The target is a ubiquitin-like domain-containing protein from Paramecium.

Target sequence: MIIYGAFDKKFSNNRINMKPFQVDISPNSTIEELKILITLQFTNLSLEEFDILNSQGIRQREISSVQGLYQERQDVIQIFVANSSNLNAACCNLI

Starting minibinder: MEEEEEEEEEREERRFRRMIRILFRIAKKMGDEELVEYLEELKHNKDYKEAREIFAEFLRSRR

This is the structural model for those sequences.
Amino acid sequence: MIIYGAFDKKFSNNRINMKPFQVDISPNSTIEELKILITLQFTNLSLEEFDILNSQGIRQREISSVQGLYQERQDVIQIFVANSSNLNAACCNLI
Amino acid sequence: MEEEEEEEEEREERRFRRMIRILFRIAKKMGDEELVEYLEELKHNKDYKEAREIFAEFLRSRR
Repeated sequence: MIIYGAFDKKFSNNRINMKPFQVDISPNSTIEELKILITLQFTNLSLEEFDILNSQGIRQREISSVQGLYQERQDVIQIFVANSSNLNAACCNLI
Repeated sequence: MEEEEEEEEEREERRFRRMIRILFRIAKKMGDEELVEYLEELKHNKDYKEAREIFAEFLRSRR
């Protein structure tokens, strides 16, 4: 399963070249495990400083399955890396 | 002098500990005691490279 990642516009970390990336991961893996793989590509990125957003901008819980990132009618699974301030992730109720 | 290098080292160590904990959880769920023993050696030796390689392999092929 290939996931396409990009850094959210508000994400800021001067130690990292924040270019788009790809991750190959099993759909049975957790978001926590996905985050760790991302830090292997961006070694200056700490696990505590970012969250994973789905293609809708909704923050994913670390215990959630990566399979939940899949959305029907999409050929590409897209995620975003965002600061743990999570301002954009709070929209899943009403907005 | 090299405080930035020491921070990177600390960051890598925190990542290593998280990876090792996850790998132990996977190995115990599989019931693979030989892998658990191997992981204990990796943890003791702080073999970051091997842990990274095993971690990536498990997450690609995990069932």

All structures and effects here are computed predictions, with no experiment to confirm them.

The R11N/F55L/R60L variant's affinity is estimated to be lower than that of the starting design, which stays the reference. On binder helix 1, R11 hydrogen-bonds to target N44 and the T43 backbone. On helix 3, F55 covers target E33, I36 and L37, and R60 rests against D24. The variant cannot be placed reliably, and the loss could come from either helix.

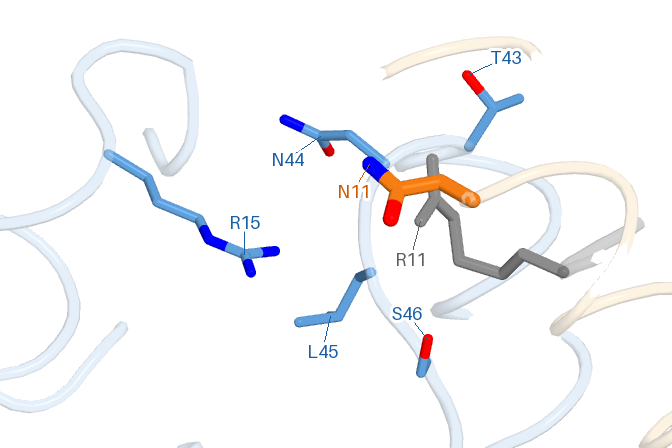
R11N near target R15, T43, N44 and S46, with the old side chain gray, the new one orange and target residues blue. Here and below, any dashes link polar atoms that lie close in one sampled model; the description keeps to bonds found in a majority of the models.

R11W/R14H/R18Y is predicted to be strongly unfavorable for binding. It removes three helix 1 arginines: R11 by the target's T43–S46 loop, R14 near E48, and R18, which forms a salt bridge with E32. No dependable pose emerges, but losing positive charge opposite acidic residues may contribute.

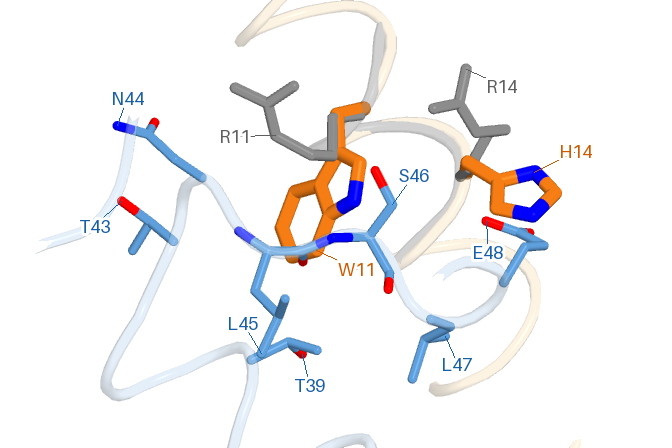
R11W and R14H laid onto the reference pose, near target T43, N44, S46 and E48.

When L59I is introduced, the complex is predicted to be tighter, and this variant becomes the reference. In helix 3, either residue lies against target I25, E33 and L37 and shares a backbone hydrogen bond with S26. The unchanged partners do not explain the gain, though isoleucine's branching may fit this patch better.

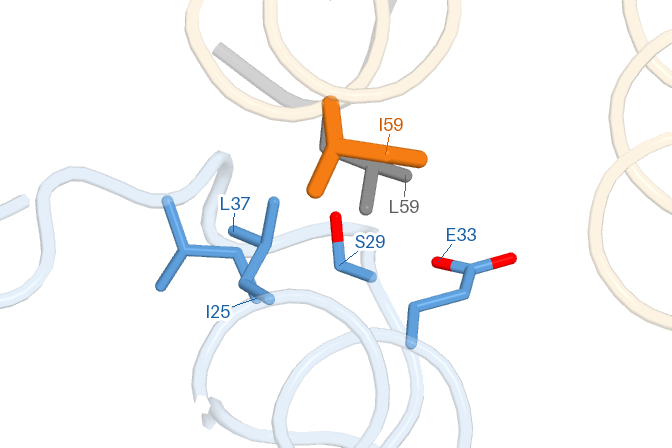
L59I beside target I25, S29, E33 and L37.

R52Q gives essentially no change in predicted binding and is not kept. Both side chains reach from helix 3 to target L40, suggesting that this contact does not need a charge.

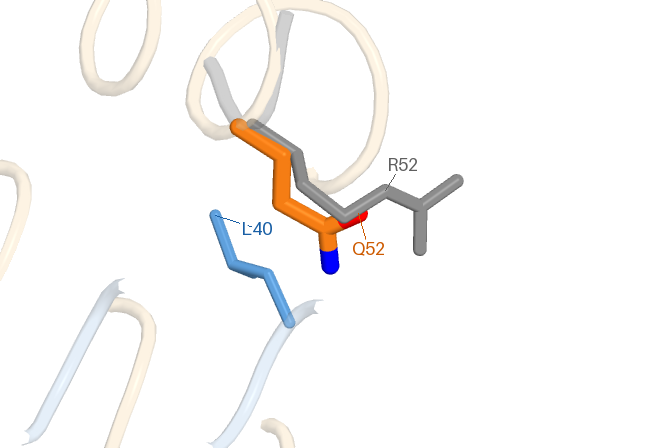
R52Q next to target L40.

The I22N variant's affinity is estimated to be far lower than the reference's. I22, on helix 1, sits against target E33, and with asparagine the binder has no reliable placement. A polar amide probably substitutes poorly for a hydrophobic side chain in this packing.

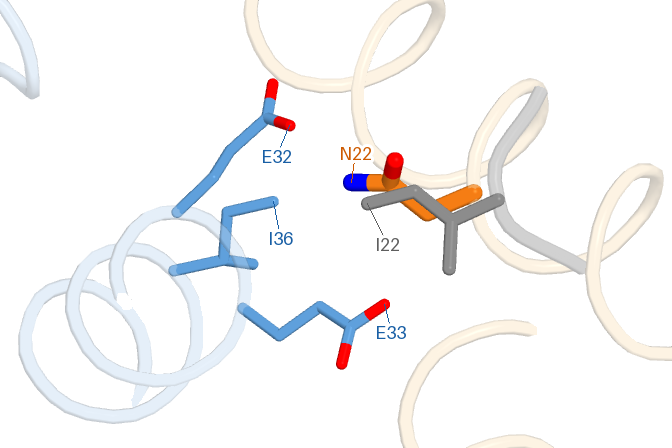
I22N overlaid on the reference pose, with target E32, E33 and I36.

R62Q is computed to favor binding and joins L59I in the reference. In the binder's C-terminal tail, arginine forms a salt bridge with target E33 and a hydrogen bond to the N28 backbone. Glutamine instead hydrogen-bonds to S29 and E33, while the backbones of binder residues 60 and 62 engage target S26. The shorter, neutral side chain seems to let the tail settle against this loop.

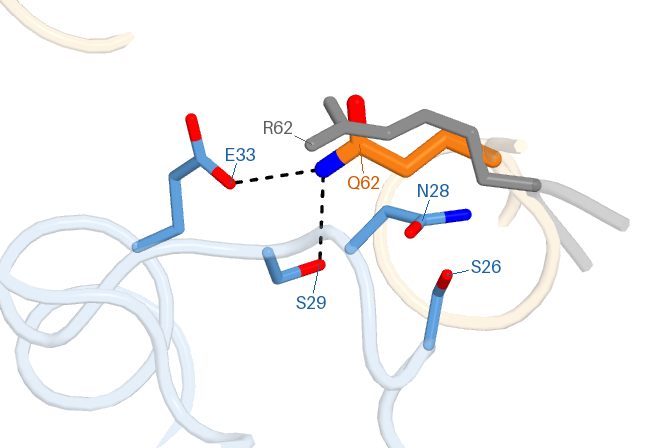
R62Q among target S26, N28, S29 and E33.

With E12Q, E40K and Q62K introduced, the modelled complex is weaker. Binder positions 12 (helix 1) and 40 (helix 2) make no lasting target contact before or after. K62 trades glutamine's hydrogen bonds to target S29 and E33 for packing and a salt bridge. That exchange is a plausible cause, although this variant does not isolate it.

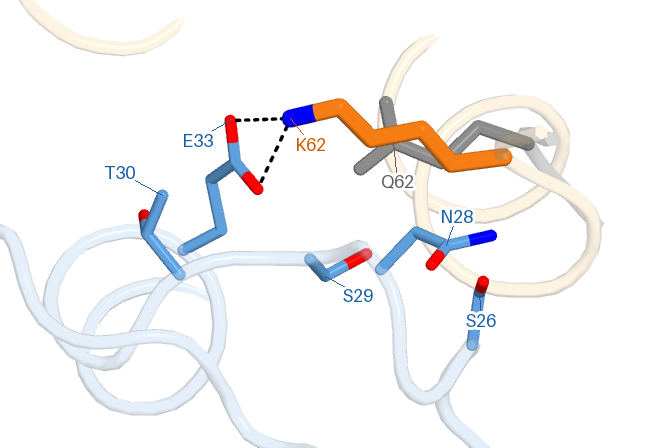
Q62K with target S26, N28, S29, T30 and E33.

M19V makes a far worse predicted binder. Both residues touch target I36 from helix 1, so the contacts leave the drop unexplained. Valine's shorter reach or lower helix propensity may be responsible.

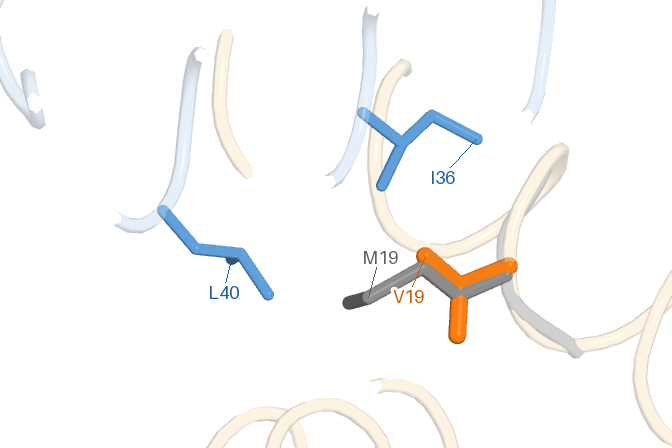
M19V beside target I36 and L40.

The R11Q/M19V/I59P variant's estimated affinity is far below the reference's, and its pose is uncertain. It includes the damaging M19V and replaces binder R11, which lies along target N44 and S46. Proline may also distort helix 3 where I59 meets target I25, E33 and L37, but the effects cannot be separated.

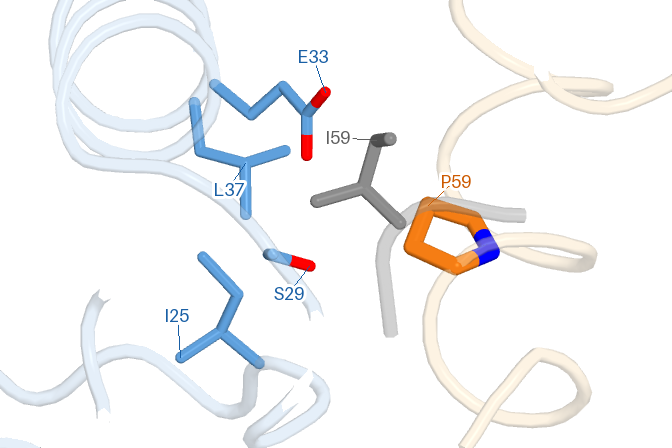
I59P laid onto the reference pose, near target I25, S29, E33 and L37.

Q62K alone is predicted to be unfavorable. Lysine again pairs with target E33 at the expense of glutamine's side-chain hydrogen bonds, and the backbone bond between binder R60 and target S26 disappears. As with arginine, a salt bridge here appears to be worth less than the neutral hydrogen-bond network.

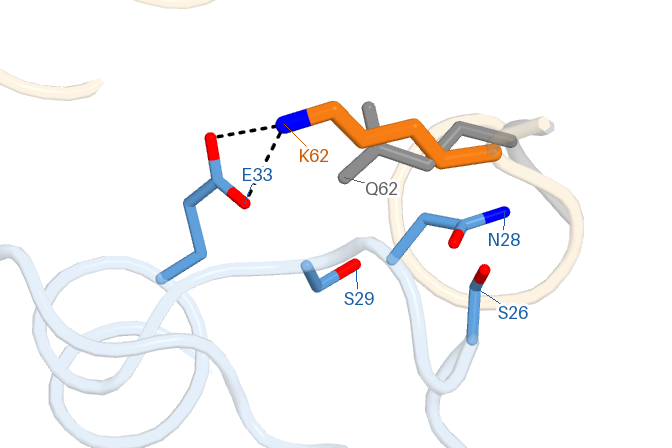
Q62K near target S26, N28, S29 and E33.

When R14K is introduced, the complex is expected to be weaker. Binder R14 forms a salt bridge with target E48 in the reference, whereas lysine hardly reaches it. Since the charge is conserved, arginine's length and broad guanidinium group probably matter.

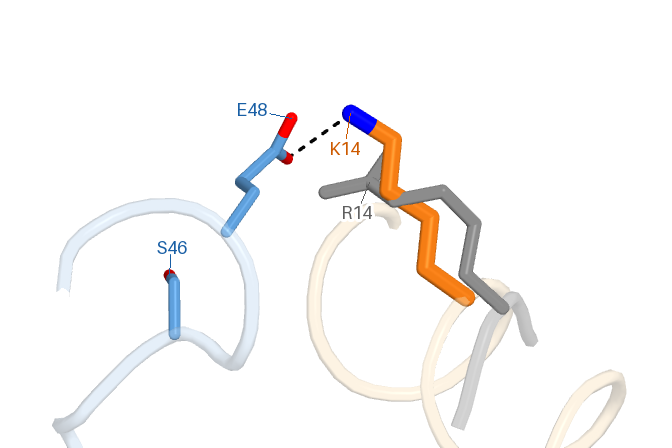
R14K beside target S46 and E48.

F55M/A56M/R63K yields a much worse predicted binder, with no trustworthy pose. It removes the helix 3 ring covering target E33, I36 and L37, enlarges an alanine that grazes L37, and changes the terminal residue whose backbone bonds to target N28. Lost aromatic packing and crowding are both possible causes.

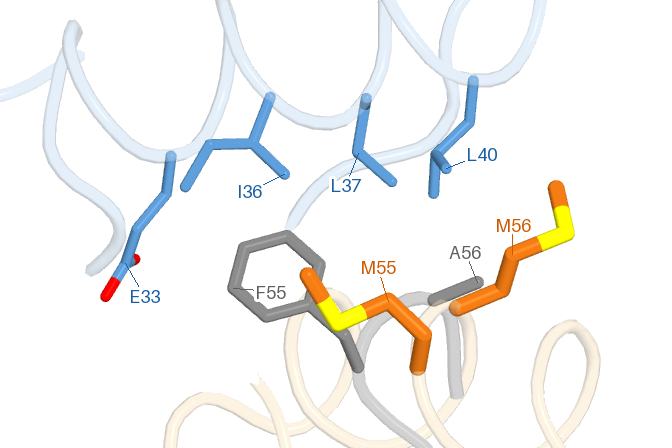
F55M and A56M with target E33, I36, L37 and L40.

The R11K/R15W/I59V variant's affinity is estimated to be much lower than the reference's. Binder R15 hydrogen-bonds to target T39 and lies across I36 and L40, a dual role that rigid tryptophan may fill poorly. The side chains facing target N44 (position 11) and L37 (position 59) also shrink. With the pose unresolved, no single mutation can be blamed.

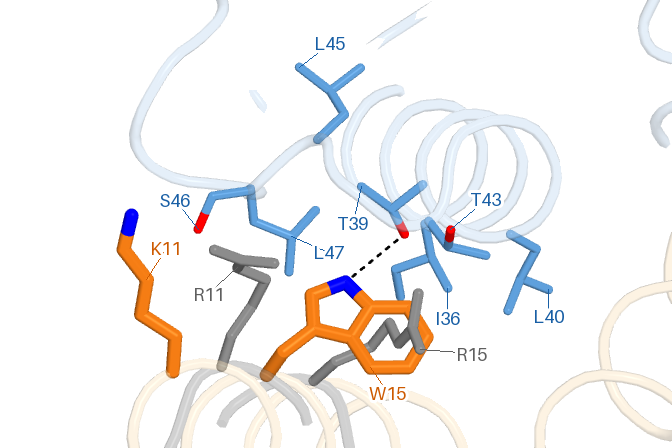
R15W and R11K near target I36, T39, L40, T43 and S46.

R21Y is computed to be highly unfavorable. R21, on helix 1, only brushes target E32, and tyrosine makes no steady contact, yet binder Q62 loses its hydrogen bonds to target S29 and E33. The local contacts do not account for so large a drop, which might reflect lost long-range attraction to the acidic surface.

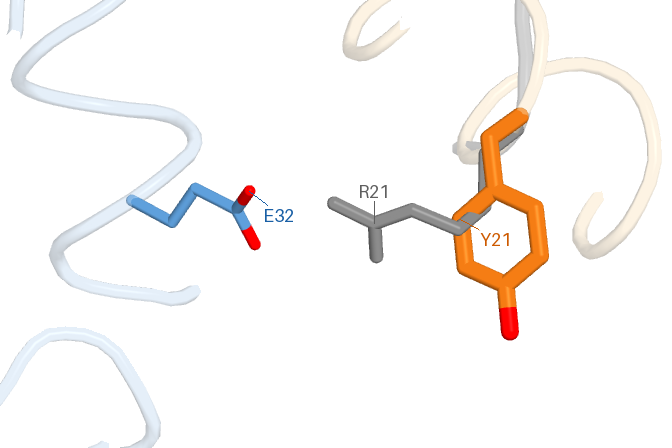
R21Y near target E32.

When R52A, R60A and R63N are introduced, the predicted complex is tighter, and all three enter the reference. A52 still touches target L40. A60 gives up a salt bridge with target D24 but keeps the packing there and the backbone bond to S26, while N63 loses the backbone bond to target N28. Elsewhere, binder M19 gains contact with target L40, and Q62 with S29. Trimming these long side chains may let the surfaces fit better, though the credit belongs to the set.

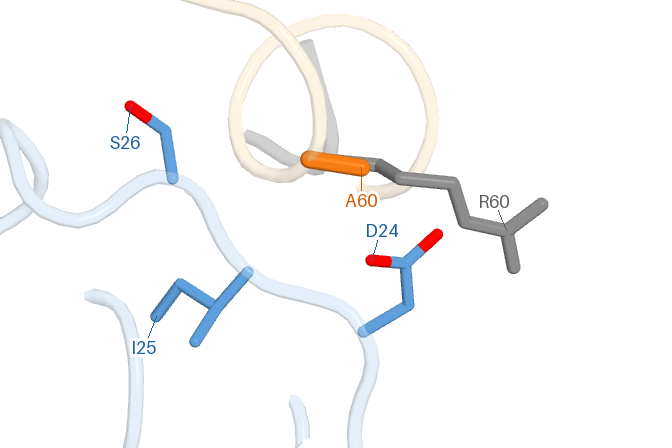
R60A beside target D24, I25 and S26.

E3L leaves predicted binding about the same and is not carried forward. Neither residue makes steady contact with the target from this position near the start of helix 1.

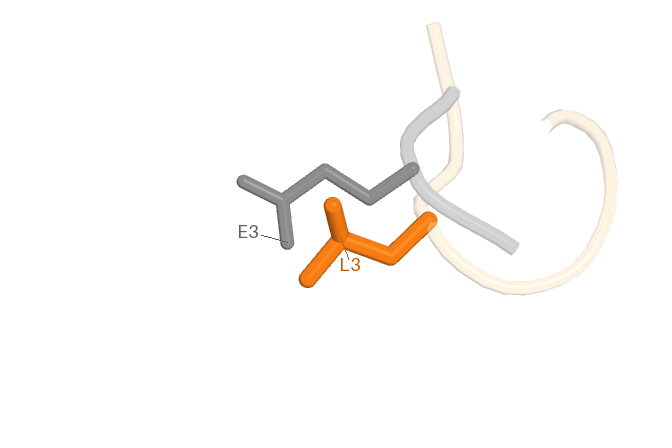
E3L, with no target residue close enough to be drawn.

The Q62F variant's affinity is estimated to be far lower than the reference's, and its placement is unreliable. Phenylalanine cannot reproduce glutamine's hydrogen bonds to target S29 and E33, and its bulky ring probably suits this polar site poorly.

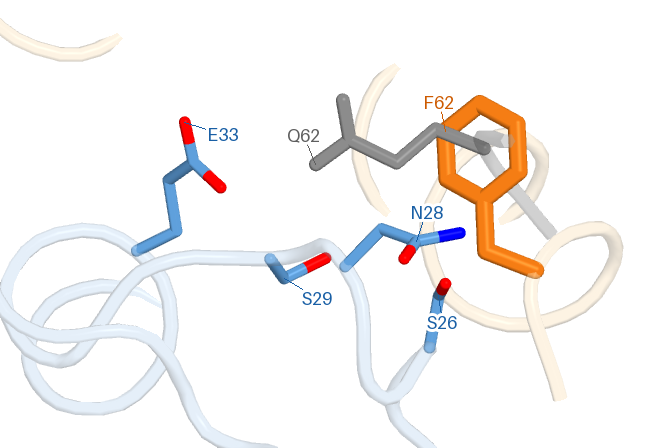
Q62F overlaid on the reference pose, with target S26, N28, S29 and E33.

R15H/R25N/S61Y is predicted to be very unfavorable, with no clear binding pose. Binder R25 and S61 only skim target E33 and S26, respectively, whereas R15 bonds to the target's T39 backbone and leans on L40. Histidine may be too short for that role, but the other mutations could also contribute.

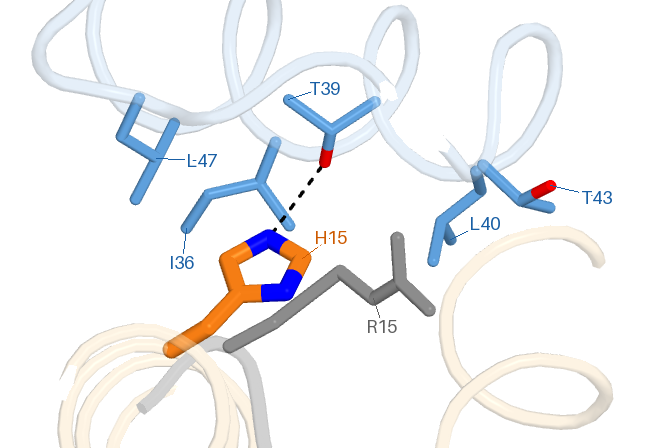
R15H among target I36, T39, L40, T43 and L47.

R15W/R18K/I59H gives a far worse binder in the prediction. W15 still contacts target T39 and L40, but K18 loses arginine's salt bridges to target E32 and E62. H59 gains a hydrogen bond to target E33 while losing contact with I25. The lost charge pairs and poorer hydrophobic fit may both count.

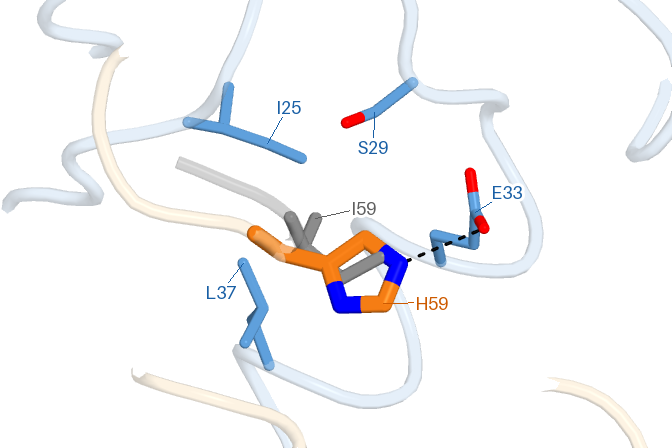
I59H beside target I25, S29, E33 and L37.

The best design overall carries R52A, L59I, R60A, R62Q and R63N. It has a confidently modelled interface and is predicted to bind far better than the starting design.

Final sequence: MEEEEEEEEEREERRFRRMIRILFRIAKKMGDEELVEYLEELKHNKDYKEAAEIFAEFIASQN

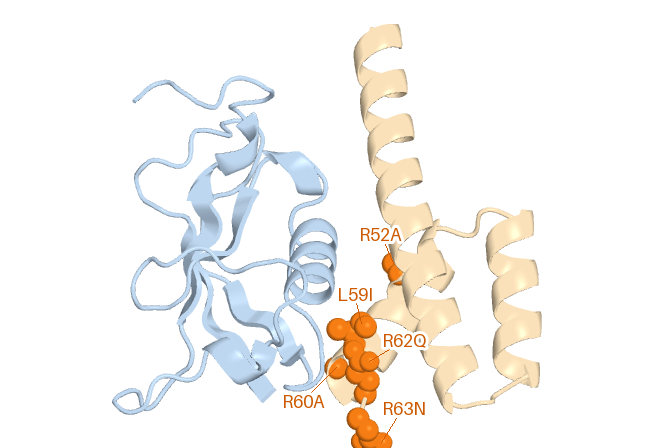
The final complex, with the target pale blue, the binder pale orange and side chains that differ from the start as orange spheres.

The predictions favor a binder that covers target I25, E33, I36, L37 and L40 with hydrophobic side chains: methionine at 19, isoleucine at 22 and 59, and phenylalanine at 55. Around that patch, they favor helix 1 arginines, with R14 pairing with target E48, R18 with target E32 and E62, R11 and R15 bonding to the target backbone at T43 and T39, and R21 retained near E32. Support for positions 11, 15, 18 and 55 is less direct, because they change only in combination with others.

In the binder's tail, the predictions prefer glutamine at 62, hydrogen-bonded to target S29 and E33, with the nearby backbone held against S26. Alanine suffices at 52 and 60. The changes to avoid are valine at 19, a polar residue like asparagine at 22, lysine at 14, tyrosine at 21, and a positively charged or aromatic side chain at 62.